The binder covers a largely nonpolar surface of a PqqD family protein from Polaromonas sp., made up of a face of β-strands, the adjoining loops and a short helical stretch. It is a 65-residue helical minibinder, and it meets this surface mainly through its second and third helices. All structures and binding outcomes described here are computed predictions, with no affinity measurement behind them.

Target sequence: MQHVSYELASPDVVGEKFQEGMFILSLKSGKYFDVGNRYVALLKAFESGISVQALKQAAEQIETGAGNQITDAVNKLDFFDLLREVPASIFEVNREVCEEIFAAGSTFHIDSHDDLLELIGADPVHAVDPDTGKIIYQTGT

Starting binder: NLYEYVKRKYSPVQLKPLYKIYIILKKAKEKLSKNPDDDDVKENLRIVEFRLFRIEIILTIAGIV

Folding the sequences together gives this model.
Amino acid sequence: MQHVSYELASPDVVGEKFQEGMFILSLKSGKYFDVGNRYVALLKAFESGISVQALKQAAEQIETGAGNQITDAVNKLDFFDLLREVPASIFEVNREVCEEIFAAGSTFHIDSHDDLLELIGADPVHAVDPDTGKIIYQTGT
Amino acid sequence: NLYEYVKRKYSPVQLKPLYKIYIILKKAKEKLSKNPDDDDVKENLRIVEFRLFRIEIILTIAGIV
């Protein structure tokens, strides 16, 4: 049985925890993701070295079929190319580990956004004459 | 007045995610700088520095940083 864990696919994929979840940024694509606290807890569990199989087994001790929630959550992040497989170091955990993940939020929530490059490409300095402070008339600006 | 132009163009809804991305990029720059010899890290540093430059201008003019 192959035991794998996950991490964000550095150096391209970077993330930071904020008060109500996490923001994840893919540097090359410019896409960014707002993820909920369940994902924060899931990623922290993987960072600790816990295998995805260990988490699924612990989830099944809570409720039949809850292991599918772990699988679906991982598949969603993988669909966005946010994860890299790494060797796991912890192969069994108590169900309380998954209870803490599920308690961190109501669902595994992720929103994707692709407007970053447009936002930073709208350079306000280039749209304004630096000598006079007046708007420079240009097509599409 | 350049500051008034930026404040009119960028609403708080747009500035909030830009600030969070700014924080991510600042920390990414610090982390990537620790492994500067990797070619993939070098490319990612270039991307990070370019985006930081543009975001810092926007946030500074908006009075956030």
């Amino acid at each position: 049985m192959q035991h794998v864990s996950y991490e964000l696919a550095s150096p391209d994929v970077v993330g930071e925890k904020f008060q109500e979840g996490m923001f994840i940024l893919s540097l090359k694509s410019g896409k960014y993701f707002d993820v909920g606290n369940r994902y924060v807890a899931l990623l922290k569990a993987f960072e600790s070295g816990i295998s995805v199989q260990a988490l699924k087994q612990a989830a099944e001790q809570i409720e039949t079929g809850a292991g599918n929630q772990i699988t679906d959550a991982v598949n969603k992040l993988d669909f966005f190319d946010l994860l890299r497989e790494v060797p796991a170091s912890i192969f069994e955990v108590n169900r309380e580990v998954c209870e803490e993940i599920f308690a961190a939020g109501s669902t595994f929530h992720i929103d994707s956004h692709d407007d970053l490059l447009e936002l930073i490409g709208a350079d306000p300095v280039h749209a304004v004459d630096p000598d006079t402070g007046k708007i420079i008339y240009q097509t599409g600006t | 007045n350049l500051y008034e132009y930026v404040k009119r163009k960028y609403s708080p809804v747009q500035l909030k995610p830009l600030y969070k991305i700014y924080i991510i990029l600042k920390k990414a720059k610090e982390k990537l700088s620790k492994n500067p010899d990797d070619d993939d890290v070098k490319e990612n540093l270039r991307i990070v520095e370019f985006r930081l430059f543009r975001i810092e201008i926007i946030l500074t003019i908006a009075g956030i940083v």

Each trial mutates the best design so far, called the baseline, and is compared with it. Mutations always refer to the binder.

Trial 1 makes I23K/R54A, and the variant is predicted to bind more weakly. In helix 2, the lysine still lies against target F18, as the isoleucine does. In helix 3, alanine cannot replace the hydrogen bond from R54 to the backbone of target I120, and the binder shifts. Either the charge beside an aromatic ring or the missing bond could be responsible. The starting design remains the baseline.

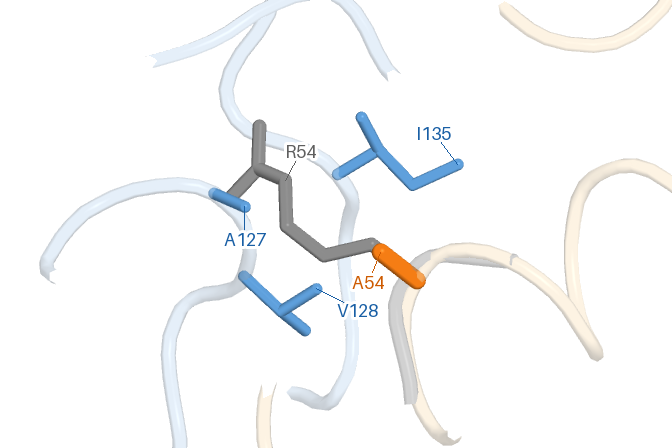
R54A near target A127, V128 and I135, with the old side chain in gray, the new one in orange and target residues in blue. In every panel, a dashed line is a polar contact in that particular model; some don't hold up in repeat predictions, and the text doesn't count them.

With P17H in trial 2, the modelled interface improves. This helix 2 position rests on target F23 and Y32. Histidine keeps that packing and adds a hydrogen bond to Y32, which proline cannot make, so a ring with polar atoms appears to suit the site. As the pose adjusts, binder Y10 trades its bond to the backbone of target L119 for one to E118. P17H enters the baseline.

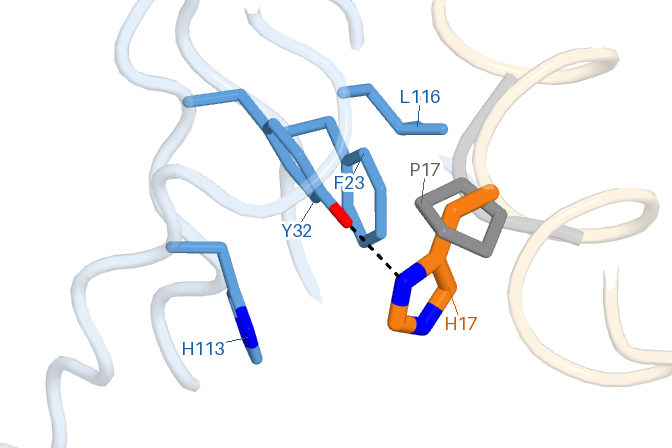
P17H among target F23, Y32, H113 and L116.

Trial 3, R46F/R51T, leaves predicted binding about the same. Both positions are in helix 3, and position 46 has no steady target contact with either side chain. R51 hydrogen-bonds to the backbone of target L27, I120 and A122, whereas the short threonine only grazes L116 and I120. Those bonds seem dispensable, perhaps because the shifted pose recovers contacts elsewhere. Neither mutation is kept.

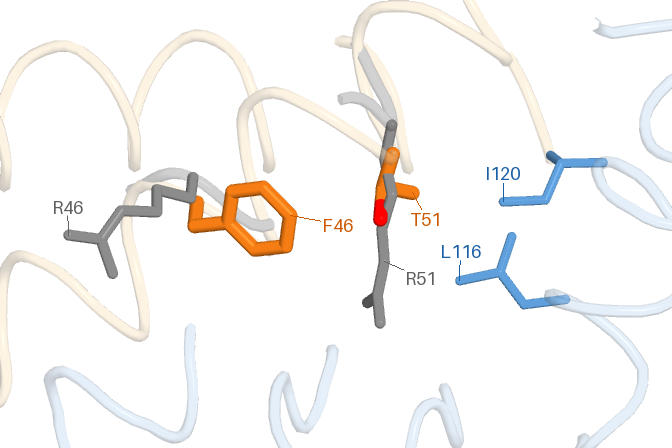
R46F/R51T, with target L116 and I120.

In trial 4, Q14D/L18N is predicted to bind far more weakly. Early in helix 2, Q14 hydrogen-bonds to target D115 and leans on L116, while binder L18 packs against target L116 and L119. Their replacements hardly reach these leucines. Aspartate brings a negative charge to an acidic region, and asparagine offers a polar group to a greasy patch. Both are plausible costs, and the pair is discarded.

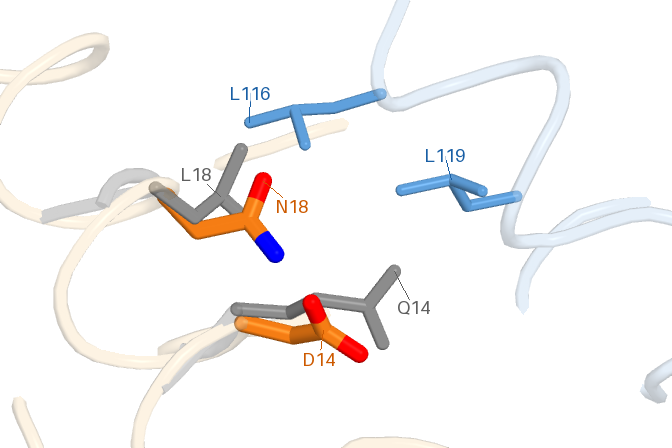
Q14D/L18N beside target L116 and L119.

Trial 5 introduces R54P, with no appreciable change in the modelled interface. In the baseline, R54 bonds to the backbone of target E118 and lies against L119; proline instead packs on I120 in a shifted pose. Although proline usually strains a helix, the model tolerates it here, suggesting that the arginine is not essential. The baseline stands.

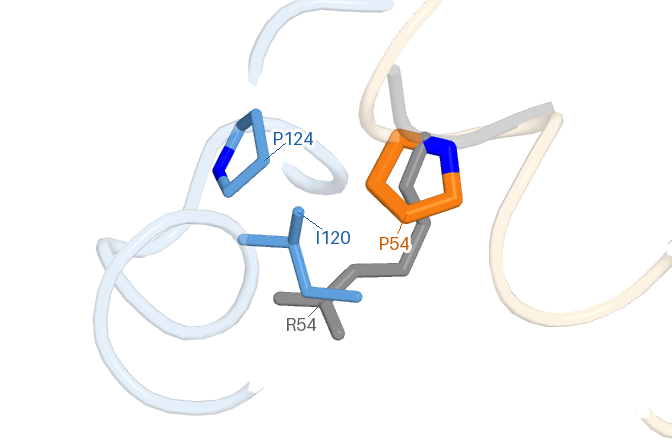
R54P with target I120 and P124.

The modelled interface deteriorates with I21A in trial 6. From the middle of helix 2, I21 packs against target Y32 and I120, whereas alanine makes only glancing contact with F23 and L116. The binder shifts, and its Y10 loses the bond to target E118. A methyl group is probably too small to fill the space between the target's strands and helix, and isoleucine is retained.

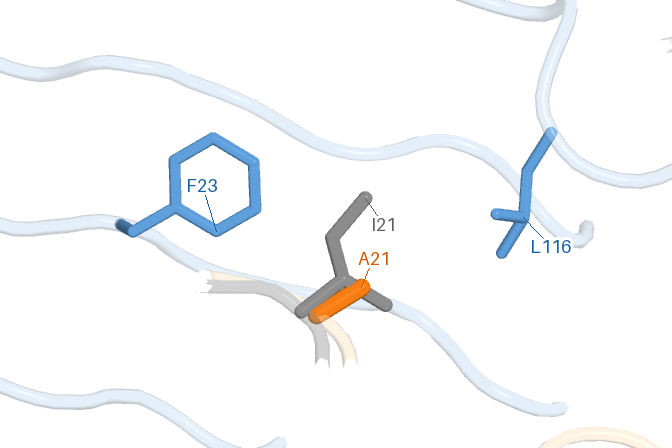
I21A near target F23 and L116.

Trial 7 combines L18K/I23L and is predicted to bind much more weakly. Leucine at position 23 preserves the contact with target F18. Lysine at position 18 still touches target L119 but loses L116, and binder Y10 and Q14 come away from L116 too. As in trial 4, a polar replacement for binder L18 accompanies a large loss, making it the likelier cause, though neither trial isolates it. Both mutations are dropped.

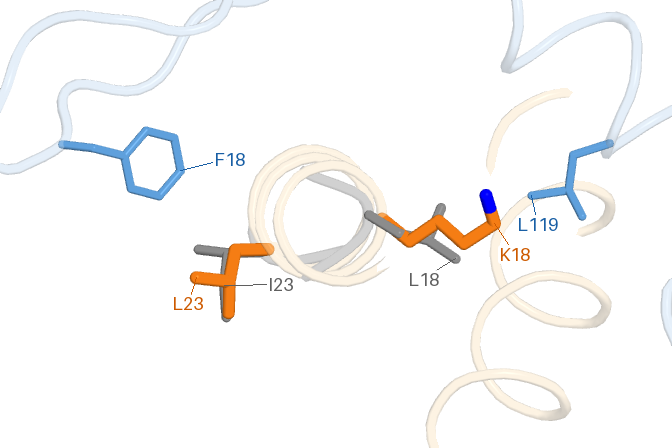
L18K/I23L with target F18 and L119.

Q14R, in trial 8, makes little difference to predicted binding. Arginine replaces the glutamine's hydrogen bonds to target D115 with a salt bridge and packs on L119, while the shifted binder gives up the bond from its Y10 to target E118. Position 14 thus seems to accept either a neutral or a positive partner for D115. Glutamine stays.

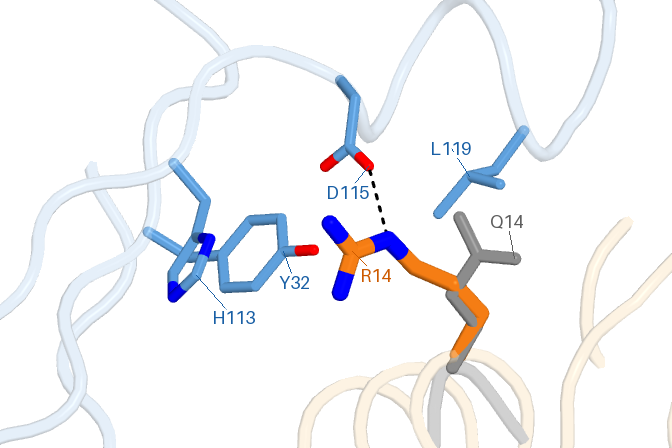
Q14R among target Y32, H113, D115 and L119.

In trial 9, I24R/F50M, the modelled interface deteriorates sharply, and no reliable pose emerges. In the baseline, binder I24 sits at the center of the strand face, against target V14, E16, F18, F23 and L25, while F50 in helix 3 lies on D123 and P124. Forcing a long, charged arginine into that mostly nonpolar cluster is the more probable cause, although there are no new contacts to check this against. The variant is set aside.

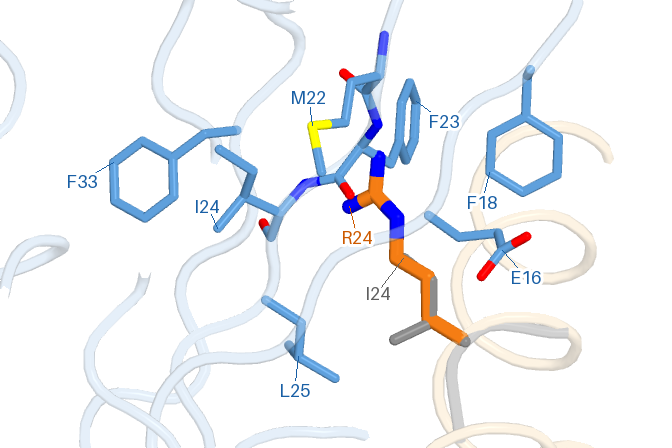
I24R laid onto the baseline pose, near target E16, F18, F23 and L25.

Trial 10 makes F50L, and predicted binding is essentially unchanged. Leucine loses the phenylalanine's packing on target D123 and P124 and finds no lasting substitute. This contact therefore appears peripheral, which strengthens the suspicion of I24R in the previous trial. F50 is retained.

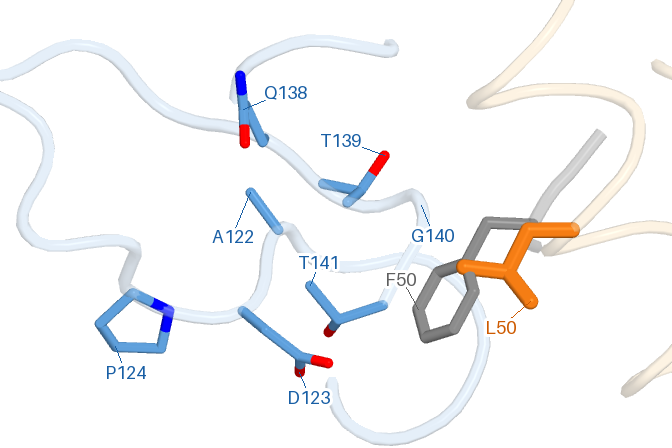
F50L near target A122, D123 and P124.

With N44S in trial 11, the modelled interface holds about level. In helix 3, N44 bonds to the backbone of target P11 and packs on P11 and L27; the shorter serine keeps only the packing on P11. A hydrogen bond at the rim may be worth little because water can take its place. The baseline does not change.

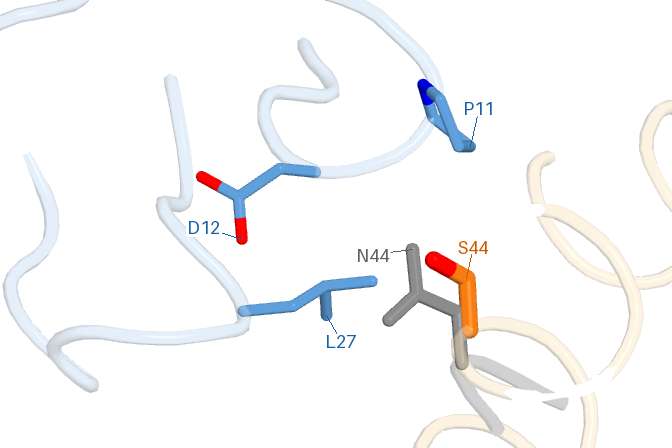
N44S beside target P11, D12 and L27.

Trial 12 pairs I21L/L32F, and the variant is predicted to bind more tightly. Leucine at position 21 keeps the contact with target Y32 and exchanges I120 for L25. At the far end of helix 2, binder L32 only brushes target P11, but phenylalanine packs against it, an arrangement that often suits aromatic and proline rings. Binder N44 also gains a hydrogen bond to target D12. Both mutations join P17H in the baseline.

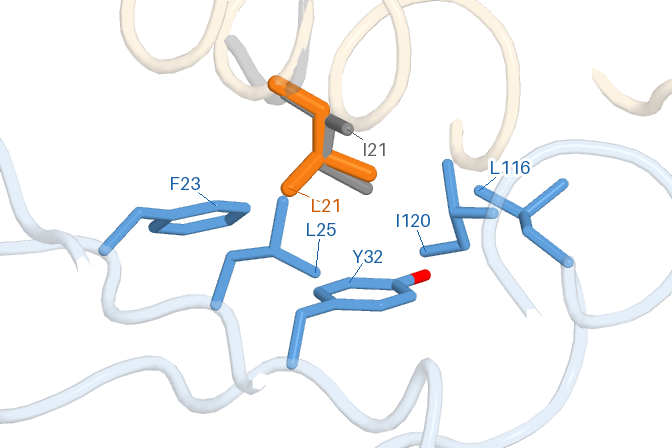
I21L among target F23, L25, Y32, L116 and I120.

Trial 13 applies the reversion L21I, with much the same predicted binding. Isoleucine returns to target I120 and leaves L25, still touching Y32. Since binder F32 remains, the previous gain probably owes more to L32F. Position 21 appears to need nonpolar bulk, which either isomer supplies and alanine does not. Leucine is kept.

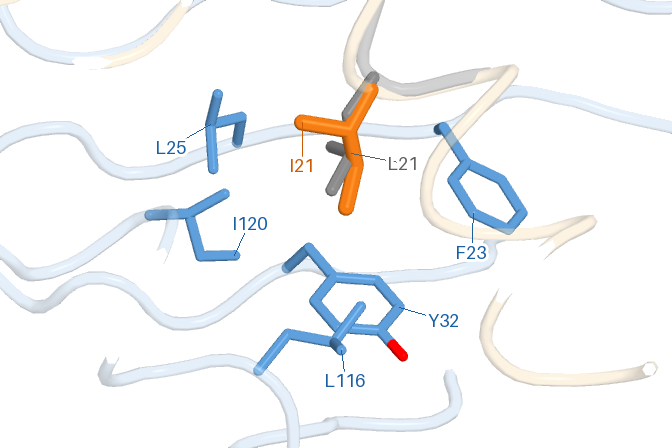
L21I among target F23, L25, Y32, L116 and I120.

In trial 14, I23V/N44S leaves the modelled interface neither better nor worse. Valine maintains the packing on target F18. Serine again touches only target P11, giving up L27 and the hydrogen bonds to P11 and D12. The new bond to D12 is therefore unlikely to explain the gain in trial 12. Neither mutation is adopted.

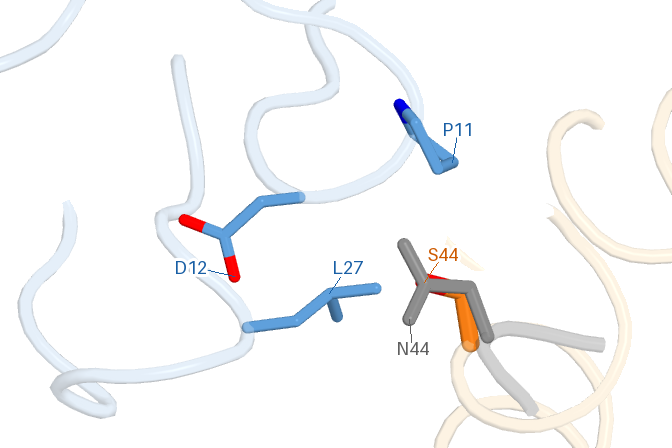
N44S with target P11, D12 and L27.

Trial 15, F50H/I58V, is predicted to bind about as tightly as the baseline. Neither helix 3 position holds a steady target contact beforehand; afterward, histidine still has none and valine just skims target V125. The pose shifts, exchanging some contacts around binder Y10 and Q14 for others, apparently at no net cost. The baseline is retained.

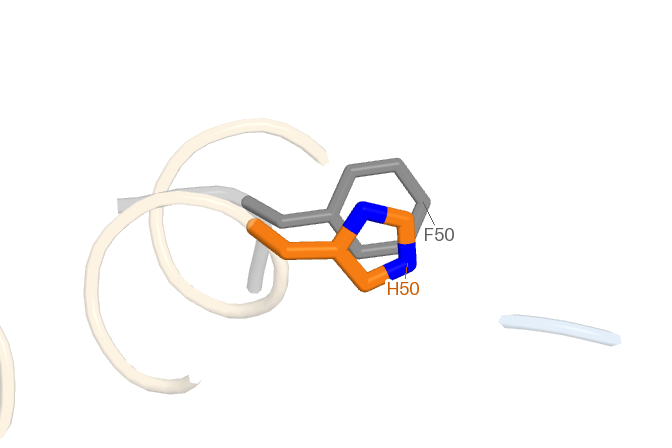
F50H, with no target residue close enough to be drawn.

R51E/I58V, in trial 16, also leaves predicted binding steady. Glutamate loses the arginine's hydrogen bonds to the backbone of target L27 and I120 but still packs on I120, and valine now reaches L119. Together with trial 3, this suggests that position 51 does not require a positive charge. The pair is not carried forward.

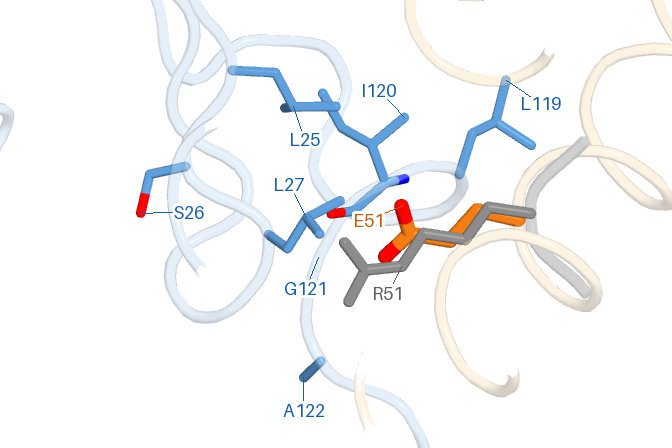
R51E near target L27, L119, I120 and G121.

Trial 17 makes E56T, and the modelled interface deteriorates severely, leaving no dependable pose. E56, in helix 3, has no steady contact with the target, so the contacts do not explain the result. Threonine favors helices less than glutamate does and might disturb the binder's own fold, but this is conjecture. E56 stays.

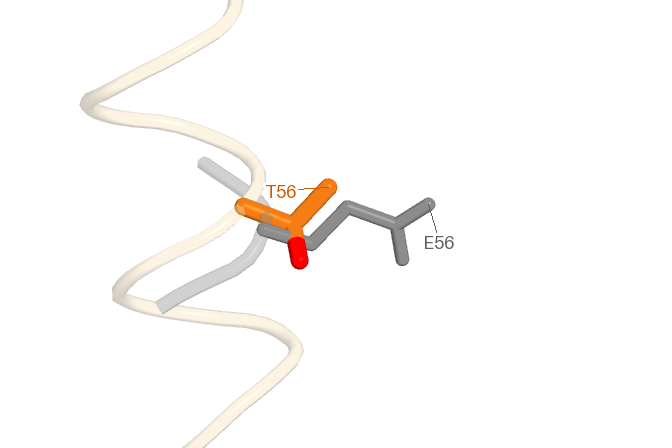
E56T laid onto the baseline pose, with no target residue close enough to be drawn.

The best design overall is that of trial 12, carrying P17H/I21L/L32F. It has a confidently modelled interface and is predicted to bind far more tightly than the starting design.

Final binder: NLYEYVKRKYSPVQLKHLYKLYIILKKAKEKFSKNPDDDDVKENLRIVEFRLFRIEIILTIAGIV

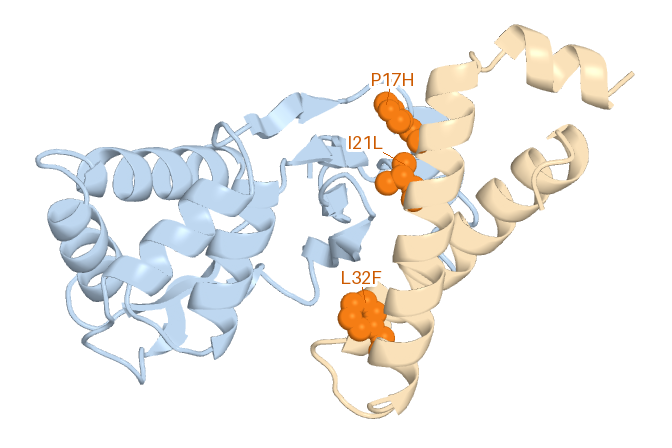
The final complex, with the target in pale blue, the binder in pale orange and the side chains that differ from the start as orange spheres.

For this target, the predictions favor a binder whose second helix lays nonpolar side chains along the strand face and the neighboring leucines: leucine at position 18 against target L116 and L119, leucine or isoleucine at 21 against Y32, and isoleucine at 24 against V14, F23 and L25. Around this core, they favor histidine at 17 to pack on and hydrogen-bond to target Y32, probably phenylalanine at 32 to cover P11, and glutamine or arginine at 14 to meet D115. Binder positions 44, 50, 51 and 54 tolerate the loss of their baseline contacts. The changes to avoid are shrinking position 21 to alanine, replacing E56 with threonine and, on the evidence of paired mutations only, placing polar or charged side chains at 18 or 24 and possibly an acid at 14.